# A nanobody against a DUF4160 domain-containing protein

Our target is a DUF4160 domain-containing protein from the FCB group: MPTLLILFGLRFYFYSNDHEPFHIHVESSDGIAKYGIENGEVLLIKNEGLKIKDLKLAESIIEENKEIFEKEWNRFFGKDA

Our starting nanobody, numbered sequentially along its chain, is: EVQLVESGGGVVQPGGSLRLSCAASGFTLSKVNSYWYRQAAGIERELIASISKNGGTDYVDSVKGRFTISRDNSENTMYLQMNSLRAEDTGLYYCTAQRDIDTGGGITSYLYWGQGTLVTVSS

This is the structural model for those sequences.
């Protein structure tokens, strides 16, 4: 599972399988959350154990980095044009 | 059909109270994690409260002690009790629910959104 960023006790990564849409996973000692990007908008789609403080922090970090995260995902799966 | 319908919004004075309701249909609210978001004009949506399928709750610091999220499983309805309201609480309030959908090729996670109910805190 490729790591995109580790910051503030949060690990940002994506799954290496190719049957799931682009989702960013965020892991902490408390659990795992998933975020998607729809029409450029960062959306929480699943949370298992993260507190709201960390969910908001993760959302902000993804918003700041969403273009680079999506570019890295596309390069990993060979889907860039 | 999956639906979330918010109600209970209105105009209140500072220090007042409102109780928002979120009625769910097409799924069982007690089997999923659910959230309240709010959006003030010109600002991105803010996650403010959560209730897990196991009943655990969490809040953003700005509403702790003033807002209470709860769920009535017999009515398939989630609530947000808002006390000690302030002008900065003005905004459109959305309920949301987390769902996993099996598409045959895997499980896709999705957050369902209601239409929103407006809360205005003004003197």
């Amino acid at each position: 599972m490729p790591t995109l960023l580790i910051l503030f006790g949060l690990r940002f990564y994506f799954y290496s399988n190719d049957h799931e849409p682009f989702h960013i996973h965020v892991e902490s000692s408390d659990g795992i959350a998933k975020y998607g990007i729809e029409n450029g908008e960062v959306l929480l789609i699943k949370n298992e154990g993260l507190k709201i403080k960390d969910l908001k922090l993760a959302e902000s970090i993804i918003e700041e980095n969403k273009e680079i995260f999506e570019k890295e995902w596309n390069r990993f799966f060979g889907k860039d044009a | 059909e999956v639906q979330l319908v918010e109600s209970g919004g209105g105009v209140v004075q500072p220090g007042g109270s409102l109780r928002l309701s979120c009625a769910a249909s097409g799924f069982t609210l007690s089997k999923v994690n659910s959230y309240w978001y709010r959006q003030a004009a010109g600002i991105e949506r803010e996650l403010i409260a959560s209730i897990s399928k196991n009943g655990g709750t969490d809040y953003v610091d700005s509403v702790k002690g003033r807002f209470t999220i709860s769920r009535d499983n017999s009515e398939n309805t989630m609530y947000l009790q808002m006390n000690s309201l302030r002008a900065e609480d003005t905004g459109l309030y959305y309920c949301t629910a987390q769902r996993d959908i099996d598409t045959g090729g895997g499980i896709t996670s999705y957050l369902y959104w209601g239409q929103g109910t407006l809360v205005t805190v003004s003197s």

Every structure here, and every gain, loss or lack of change in affinity, is a computed estimate rather than a measurement.

## The CDR residues facing target Leu44 to Lys46

We begin by changing the nanobody's tyrosine 35 to leucine and leucine 111 to isoleucine. Predicted affinity stays about level. In CDR1, Tyr35 grazes target Leu44 and Asn47, and leucine keeps only the light touch on Leu44. In CDR3, Leu111 brushes target Leu44 and Ile45, whereas isoleucine rests against Leu43 and Ile45. The binder's Gln98 also settles against target Ile45. Small gains and losses may cancel, and the starting design remains the parent, the design we build on and compare against.

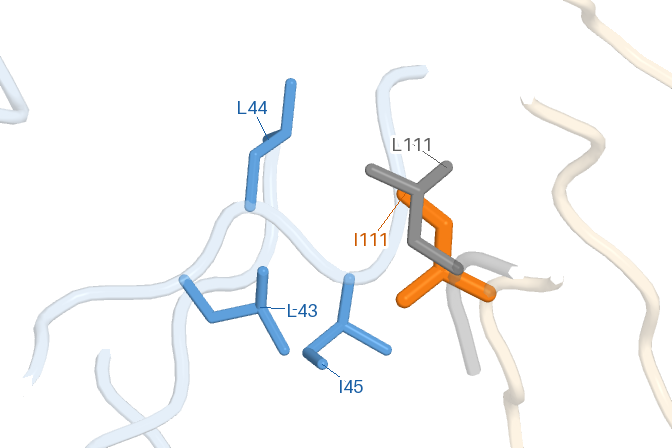
Leucine 111 to isoleucine beside target Leu43, Leu44 and Ile45, with the old side chain gray, the new one orange and target residues blue. The close-ups each come from a single predicted structure, whose polar contacts are dashed; the text goes by what most predictions agree on, which may be fewer bonds.

The next candidate takes serine 109 to arginine and leucine 111 to phenylalanine. It is predicted to bind far more weakly. In the parent, Ser109 lies against target Lys46, with Leu111 close by along the same target strand. The candidate has no reliable pose, so we can only infer a cause: both side chains grow, and arginine brings a positive charge toward a lysine.

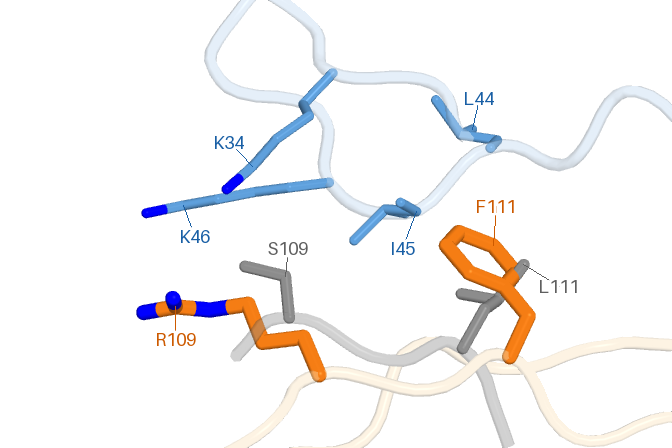
Serine 109 to arginine and leucine 111 to phenylalanine, near target Lys34, Leu44, Ile45 and Lys46.

## The surface around target Asn47 and Ile52

Now we change tyrosine 35 to tryptophan, aspartate 58 to asparagine and tyrosine 59 to phenylalanine. Predicted affinity decreases sharply. The parent's Asp58, in CDR2, sits against target Lys51 and Ile52 and hydrogen-bonds to the Ile52 backbone, while both tyrosines only skim the target. No convincing complex emerges for the candidate. Neutral asparagine may accept that hydrogen bond less well than aspartate, but the aromatic substitutions could also be responsible.

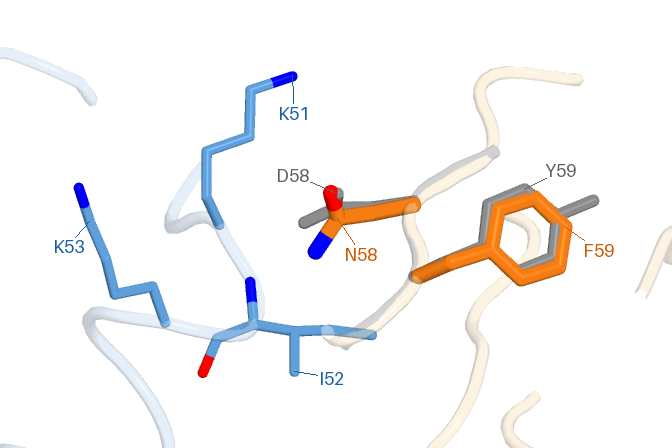
Aspartate 58 to asparagine and tyrosine 59 to phenylalanine, overlaid on the parent's pose by target Lys51, Ile52 and Lys53.

What about serine 50 to arginine, aspartate 58 to threonine and serine 109 to arginine? The result is a large decrease in predicted affinity. Ser50, in CDR2, normally rests on target Ile52, and Asp58 and Ser109 each lie against a target lysine. We cannot place the new side chains with confidence, but removing an acid and adding two arginines plausibly clashes with such a lysine-rich surface.

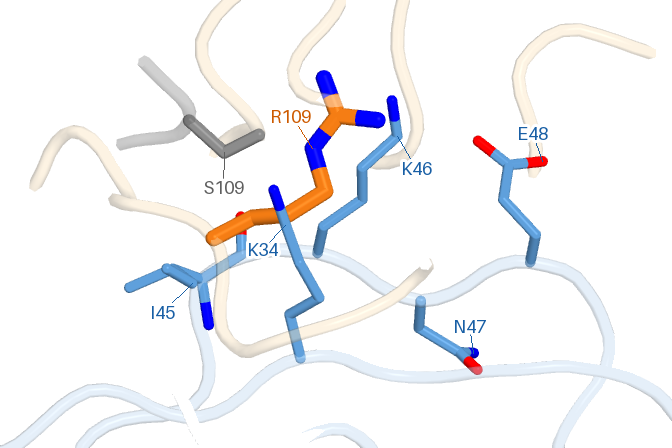
Serine 109 to arginine, overlaid on the parent's pose near target Lys34 and Ile45 through Glu48.

Changing asparagine 33 to aspartate and aspartate 58 to tyrosine gives a candidate predicted to bind much more weakly. Both original residues hydrogen-bond to the target's backbone, Asn33 in CDR1 at Asn47 and Asp58 at Ile52. Such bonds demand the right length and polar group. Aspartate lacks asparagine's donor and tyrosine is much longer than aspartate, so either bond could be lost, though the pose is too uncertain to tell.

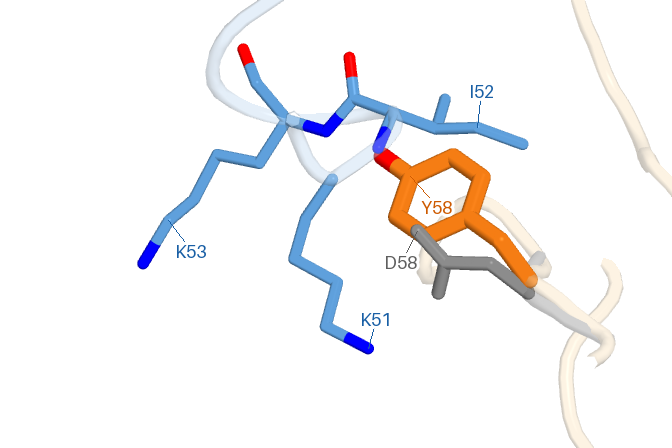
Aspartate 58 to tyrosine, set on the parent's pose beside target Lys51, Ile52 and Lys53.

Next come tyrosine 35 to tryptophan and serine 50 to glycine. Predicted affinity decreases steeply, and no dependable arrangement is found. Glycine removes the side chain that meets target Ile52 and makes the backbone more flexible. Tryptophan may be too broad for the spot where tyrosine just reaches target Leu44 and Asn47.

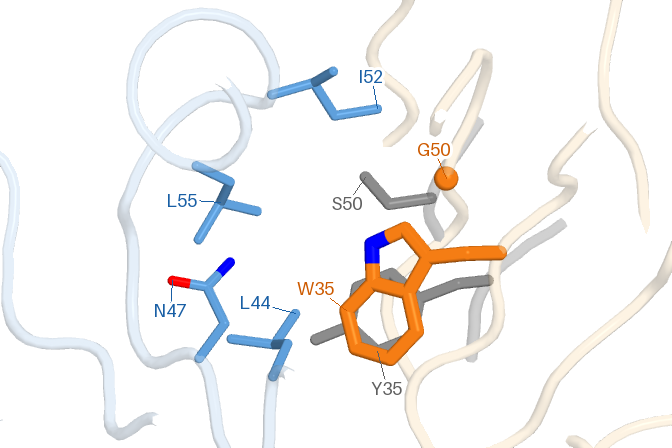
Tyrosine 35 to tryptophan and serine 50 to glycine, with target Leu44, Asn47, Ile52 and Leu55.

Suppose we take serine 50 to leucine and serine 109 to methionine. This candidate is predicted to bind far more weakly. Leucine beside target Ile52 sounds like a good hydrophobic match, but the serines already touch target Ile52 and Lys46, respectively. There may be little room for more, although we have no trustworthy pose in which to check.

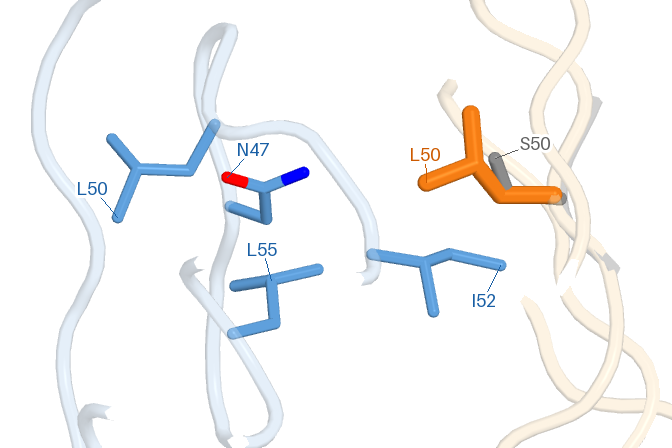
Serine 50 to leucine among target Asn47, Leu50, Ile52 and Leu55.

## CDR3, CDR2 and the target's lysines

We turn to aspartate 100 to arginine, together with tyrosine 110 to glutamate. Predicted affinity decreases greatly. The parent's Asp100, in CDR3, forms a salt bridge with target Lys46, and Tyr110 lightly touches target Ile45. The new complex is unresolved, but arginine would turn an attraction into a repulsion, and glutamate would put a charge beside a hydrophobic side chain.

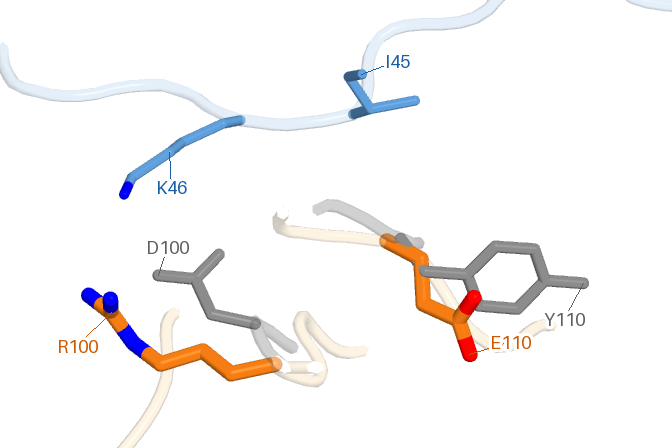
Aspartate 100 to arginine and tyrosine 110 to glutamate, overlaid on the parent's pose by target Ile45 and Lys46.

Another candidate combines asparagine 33 to histidine, aspartate 58 to methionine and leucine 111 to valine. It is predicted to bind much more weakly, with no clear way of docking. Methionine cannot reproduce aspartate's hydrogen bond to the backbone of target Ile52, histidine alters the geometry at target Asn47, and valine shortens a side chain that hardly reaches the target. Any of these could contribute.

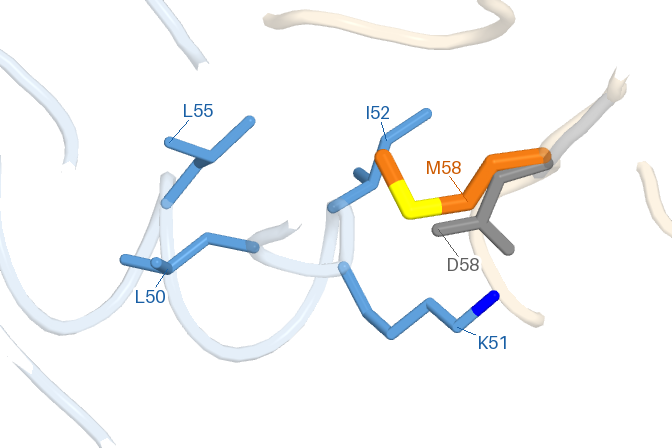
Aspartate 58 to methionine, placed on the parent's pose near target Leu50, Lys51, Ile52 and Leu55.

Now take threonine 108 to serine and serine 109 to aspartate. Predicted affinity increases, and this candidate becomes the parent. Position 108 has no consistent target contact before or after. Asp109 gives up serine's packing against target Lys46 and only brushes His23 and Ile45.

The neighbors change too. The binder's Tyr110 now lies against target Gly36, Glu38 and Leu43, while Asp100 loses its salt bridge to target Lys46. The gain may come from the loop settling differently, and we cannot assign it to either substitution alone.

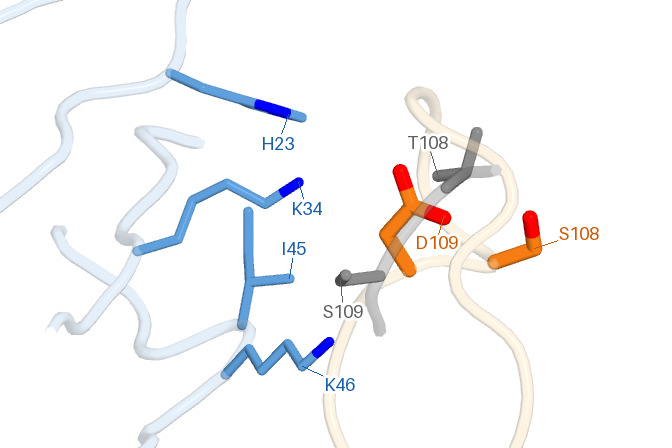
Serine 109 to aspartate and threonine 108 to serine, with target His23, Lys34, Ile45 and Lys46.

On this parent we try aspartate 58 to tryptophan and glycine 104 to threonine. A large decrease in predicted affinity follows, and the binding mode becomes uncertain. Tryptophan puts a bulky ring where a small acid bonds to the backbone of target Ile52. Gly104 has no lasting target contact, though replacing it could restrict the shape of CDR3.

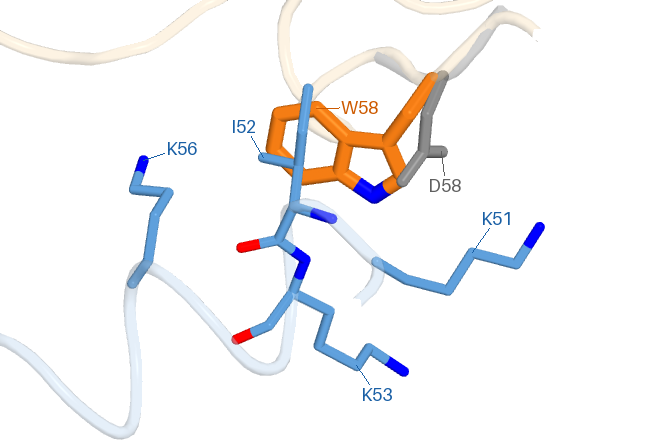
Aspartate 58 to tryptophan, overlaid on the parent's pose beside target Lys51, Ile52, Lys53 and Lys56.

With aspartate 58 to tyrosine and glycine 105 to threonine, the nanobody is predicted to bind far more weakly. The acid beside target Lys51 and Ile52 is gone again, and a branched residue replaces a glycine that skims target Pro21 and His23. Without a credible pose, we cannot separate a lost hydrogen bond from a crowded loop.

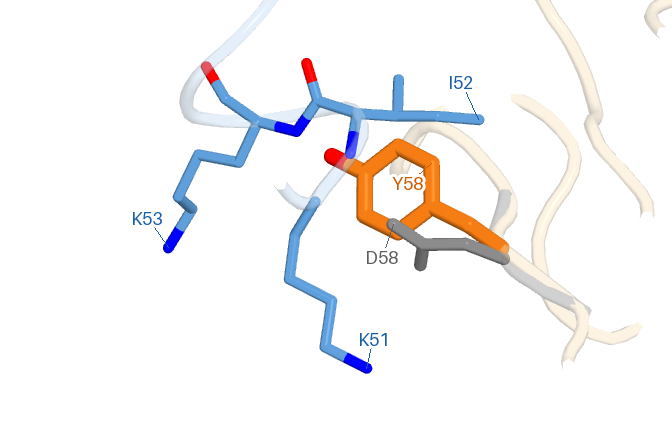
Aspartate 58 to tyrosine, superimposed on the parent's pose with target Lys51, Ile52 and Lys53.

## CDR3 between the target's Glu20 loop and Ile45 strand

The next candidate returns aspartate 109 to serine and changes leucine 111 to methionine. It is predicted to bind more tightly, and we carry it forward, with Ser108 still in place. Where Asp109 has only glancing contacts, Ser109 makes a backbone hydrogen bond to target Glu20 and rests against Lys46. Met111 packs against target Leu44 and Ile45, which leucine merely grazes, perhaps because its unbranched chain reaches farther.

Elsewhere, the binder's Gln98 gains a hydrogen bond to target Glu48 and Asp100 recovers its salt bridge, while Tyr110 loses its recent packing. Notice that predicted affinity rises both when Asp109 arrives and when it leaves, so the accompanying substitutions probably matter.

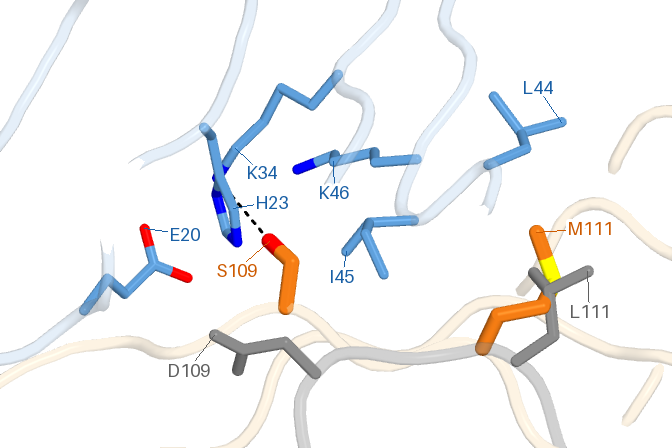
Aspartate 109 to serine and leucine 111 to methionine, with target Glu20, His23, Lys34 and Leu44 through Lys46.

Then we change lysine 31 to aspartate, serine 52 to threonine and glycine 106 to leucine. Predicted affinity increases, and all three pass into the new parent. Positions 31 in CDR1 and 52 in CDR2 have no stable target contact in either form. Gly106 has none either, but leucine reaches target His19 and lies against it. That packing is the most visible explanation, although a more negative binder may also suit the target's lysines.

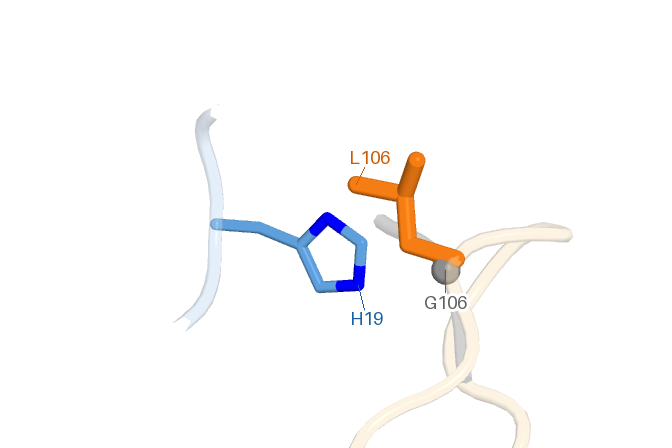
Glycine 106 to leucine beside target His19.

Consider aspartate 58 to glycine with serine 109 to isoleucine. Predicted affinity decreases sharply. In the current parent, Ser109 keeps its backbone bond to target Glu20 and both touches and hydrogen-bonds to target Lys34. Isoleucine has no hydroxyl to offer that lysine, and glycine leaves no side chain to meet target Lys51 and Ile52. Both are plausible costs, though the candidate cannot be positioned reliably.

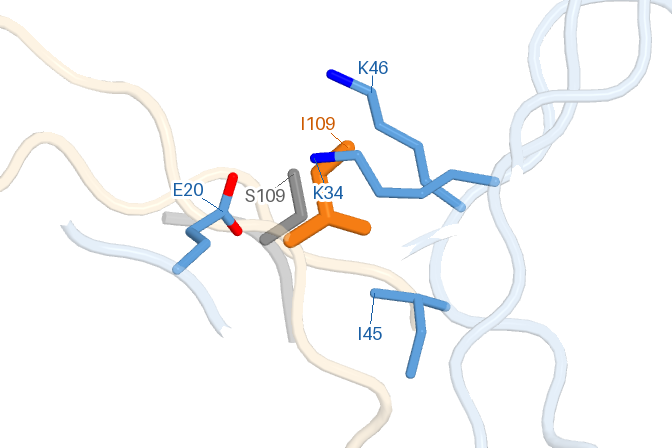
Serine 109 to isoleucine, overlaid on the parent's pose near target Glu20, Lys34, Ile45 and Lys46.

Now we take leucine 106 to glycine and methionine 111 to leucine, their starting identities. The candidate is predicted to bind much more weakly. Position 106 lets go of target His19, and Leu111 keeps only a faint touch on target Leu44.

The losses spread along CDR3: Ile107 loses its backbone hydrogen bond to target His19, Ser108 its packing against target Glu20, and Ser109 its hydrogen bond to target Lys34. A new bond from framework Arg45 to the backbone of target Val42 apparently cannot compensate. Leu106 and Met111 may together hold the intervening stretch against the target.

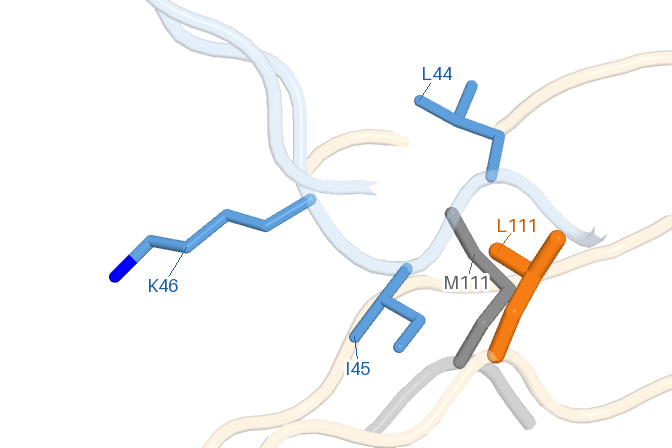
Methionine 111 to leucine beside target Leu44, Ile45 and Lys46.

What about serine 109 to threonine and methionine 111 to isoleucine? Predicted affinity decreases by a wide margin. Threonine keeps a hydroxyl, yet it rests on target Ile45 and gives up the bonds to Glu20 and Lys34. Ile111 meets target Leu43 and Ile45 in place of Leu44 and Ile45. The binder's Trp113 picks up target Leu43, but Gln98 loses its bond to target Glu48 and Ser108 leaves target Glu20. Both new residues branch close to the backbone, which may nudge the loop away from its polar partners.

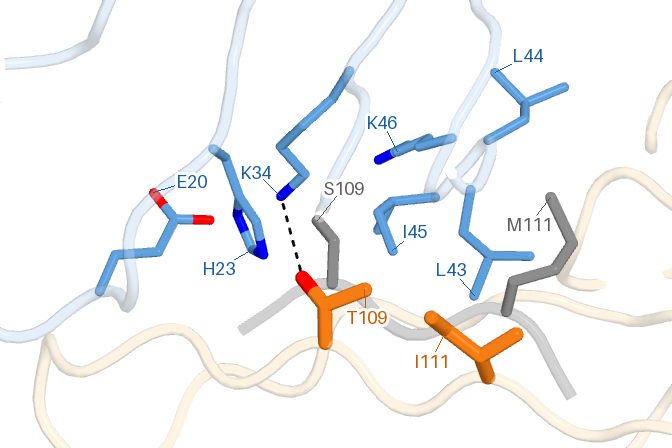
Serine 109 to threonine and methionine 111 to isoleucine, with target Glu20, His23, Lys34 and Leu43 through Lys46.

## The base of CDR3 and target Lys46 to Glu48

We next pair glutamine 98 to alanine with serine 109 to aspartate. This candidate is predicted to bind far more weakly, and it finds no well-defined pose. The parent's Gln98 lies against target Lys46 and hydrogen-bonds to Glu48 and the Asn47 backbone, bonds that alanine's methyl group cannot make. Asp109 appears in an earlier improvement, which casts suspicion on alanine, but Ser109 now has different contacts to lose.

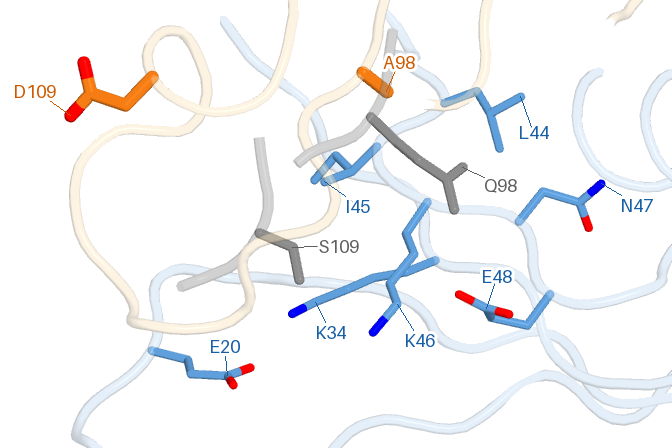
Glutamine 98 to alanine and serine 109 to aspartate, with target Glu20, Lys34 and Leu44 through Glu48.

When we change aspartate 58 to tyrosine and glutamine 98 to threonine, predicted affinity decreases greatly. The parent's residues bond to the target backbone at Ile52 and Asn47, respectively. Threonine is polar but probably too short to stand in for glutamine, and tyrosine differs from aspartate in both size and charge. The modelled complex is too doubtful to show which matters more.

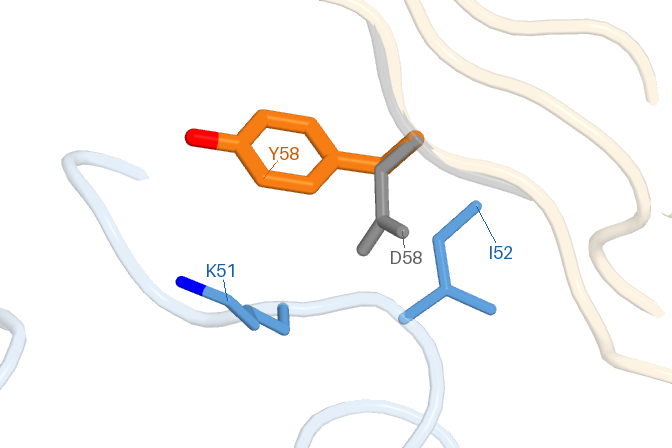
Aspartate 58 to tyrosine, laid over the parent's pose beside target Lys51 and Ile52.

## The interface as a whole

The best design overall carries lysine 31 to aspartate, serine 52 to threonine, glycine 106 to leucine, threonine 108 to serine and leucine 111 to methionine. It is predicted to bind far more tightly than the starting nanobody, with a confidently modelled interface.

Its sequence is: EVQLVESGGGVVQPGGSLRLSCAASGFTLSDVNSYWYRQAAGIERELIASITKNGGTDYVDSVKGRFTISRDNSENTMYLQMNSLRAEDTGLYYCTAQRDIDTGGLISSYMYWGQGTLVTVSS

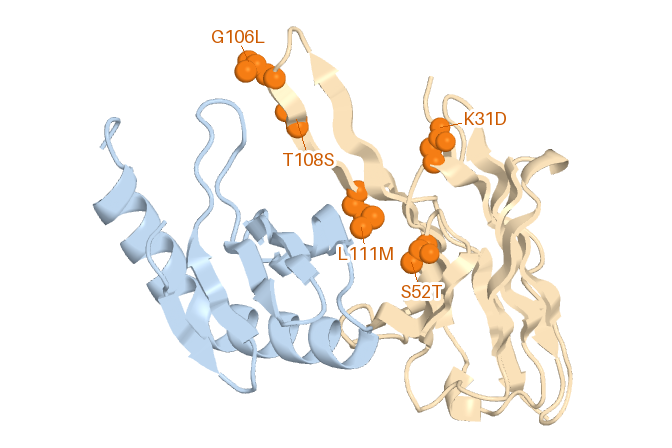
The whole final complex, with the target pale blue, the binder pale orange and side chains that differ from the start as orange spheres.

So what does this target want? In CDR3, the predictions favor hydrophobic side chains with enough reach: leucine at 106 against target His19, and methionine at 111 against target Leu44 and Ile45. Between them, Ile107 and Ser109 make backbone hydrogen bonds to target His19 and Glu20, and Ser108 rests against Glu20. In this setting, a small, unbranched serine at 109 suits target Lys34.

The predictions also favor keeping the binder's polar anchors. These are the amides Asn33 and Gln98 at the backbone of target Asn47, with Gln98 also reaching Glu48, and the acids Asp58 at the backbone of target Ile52 and Asp100 opposite target Lys46. Every candidate that replaces Asp58 has much lower predicted affinity, though none changes it alone.

Around these anchors, a small Ser50 meets target Ile52, and Tyr35 meets target Leu44. The framework contributes contacts that no substitution tests: Leu47 against target Ile52 and Leu55, Val60 against target Lys56, and salt bridges from Arg45 and Glu46 to target Glu41 and Lys56. Framework Glu44 sits near the like charges of target Glu41 and Glu63, at an unknown cost.

What the predictions disfavor are candidates that bring arginine toward the target's lysines, put tryptophan at 35, add bulk at 50 or 109, shorten Gln98, or give up Leu106 and Met111 together. Because the substitutions always come in groups, those preferences are firmer for the combinations than for any single residue.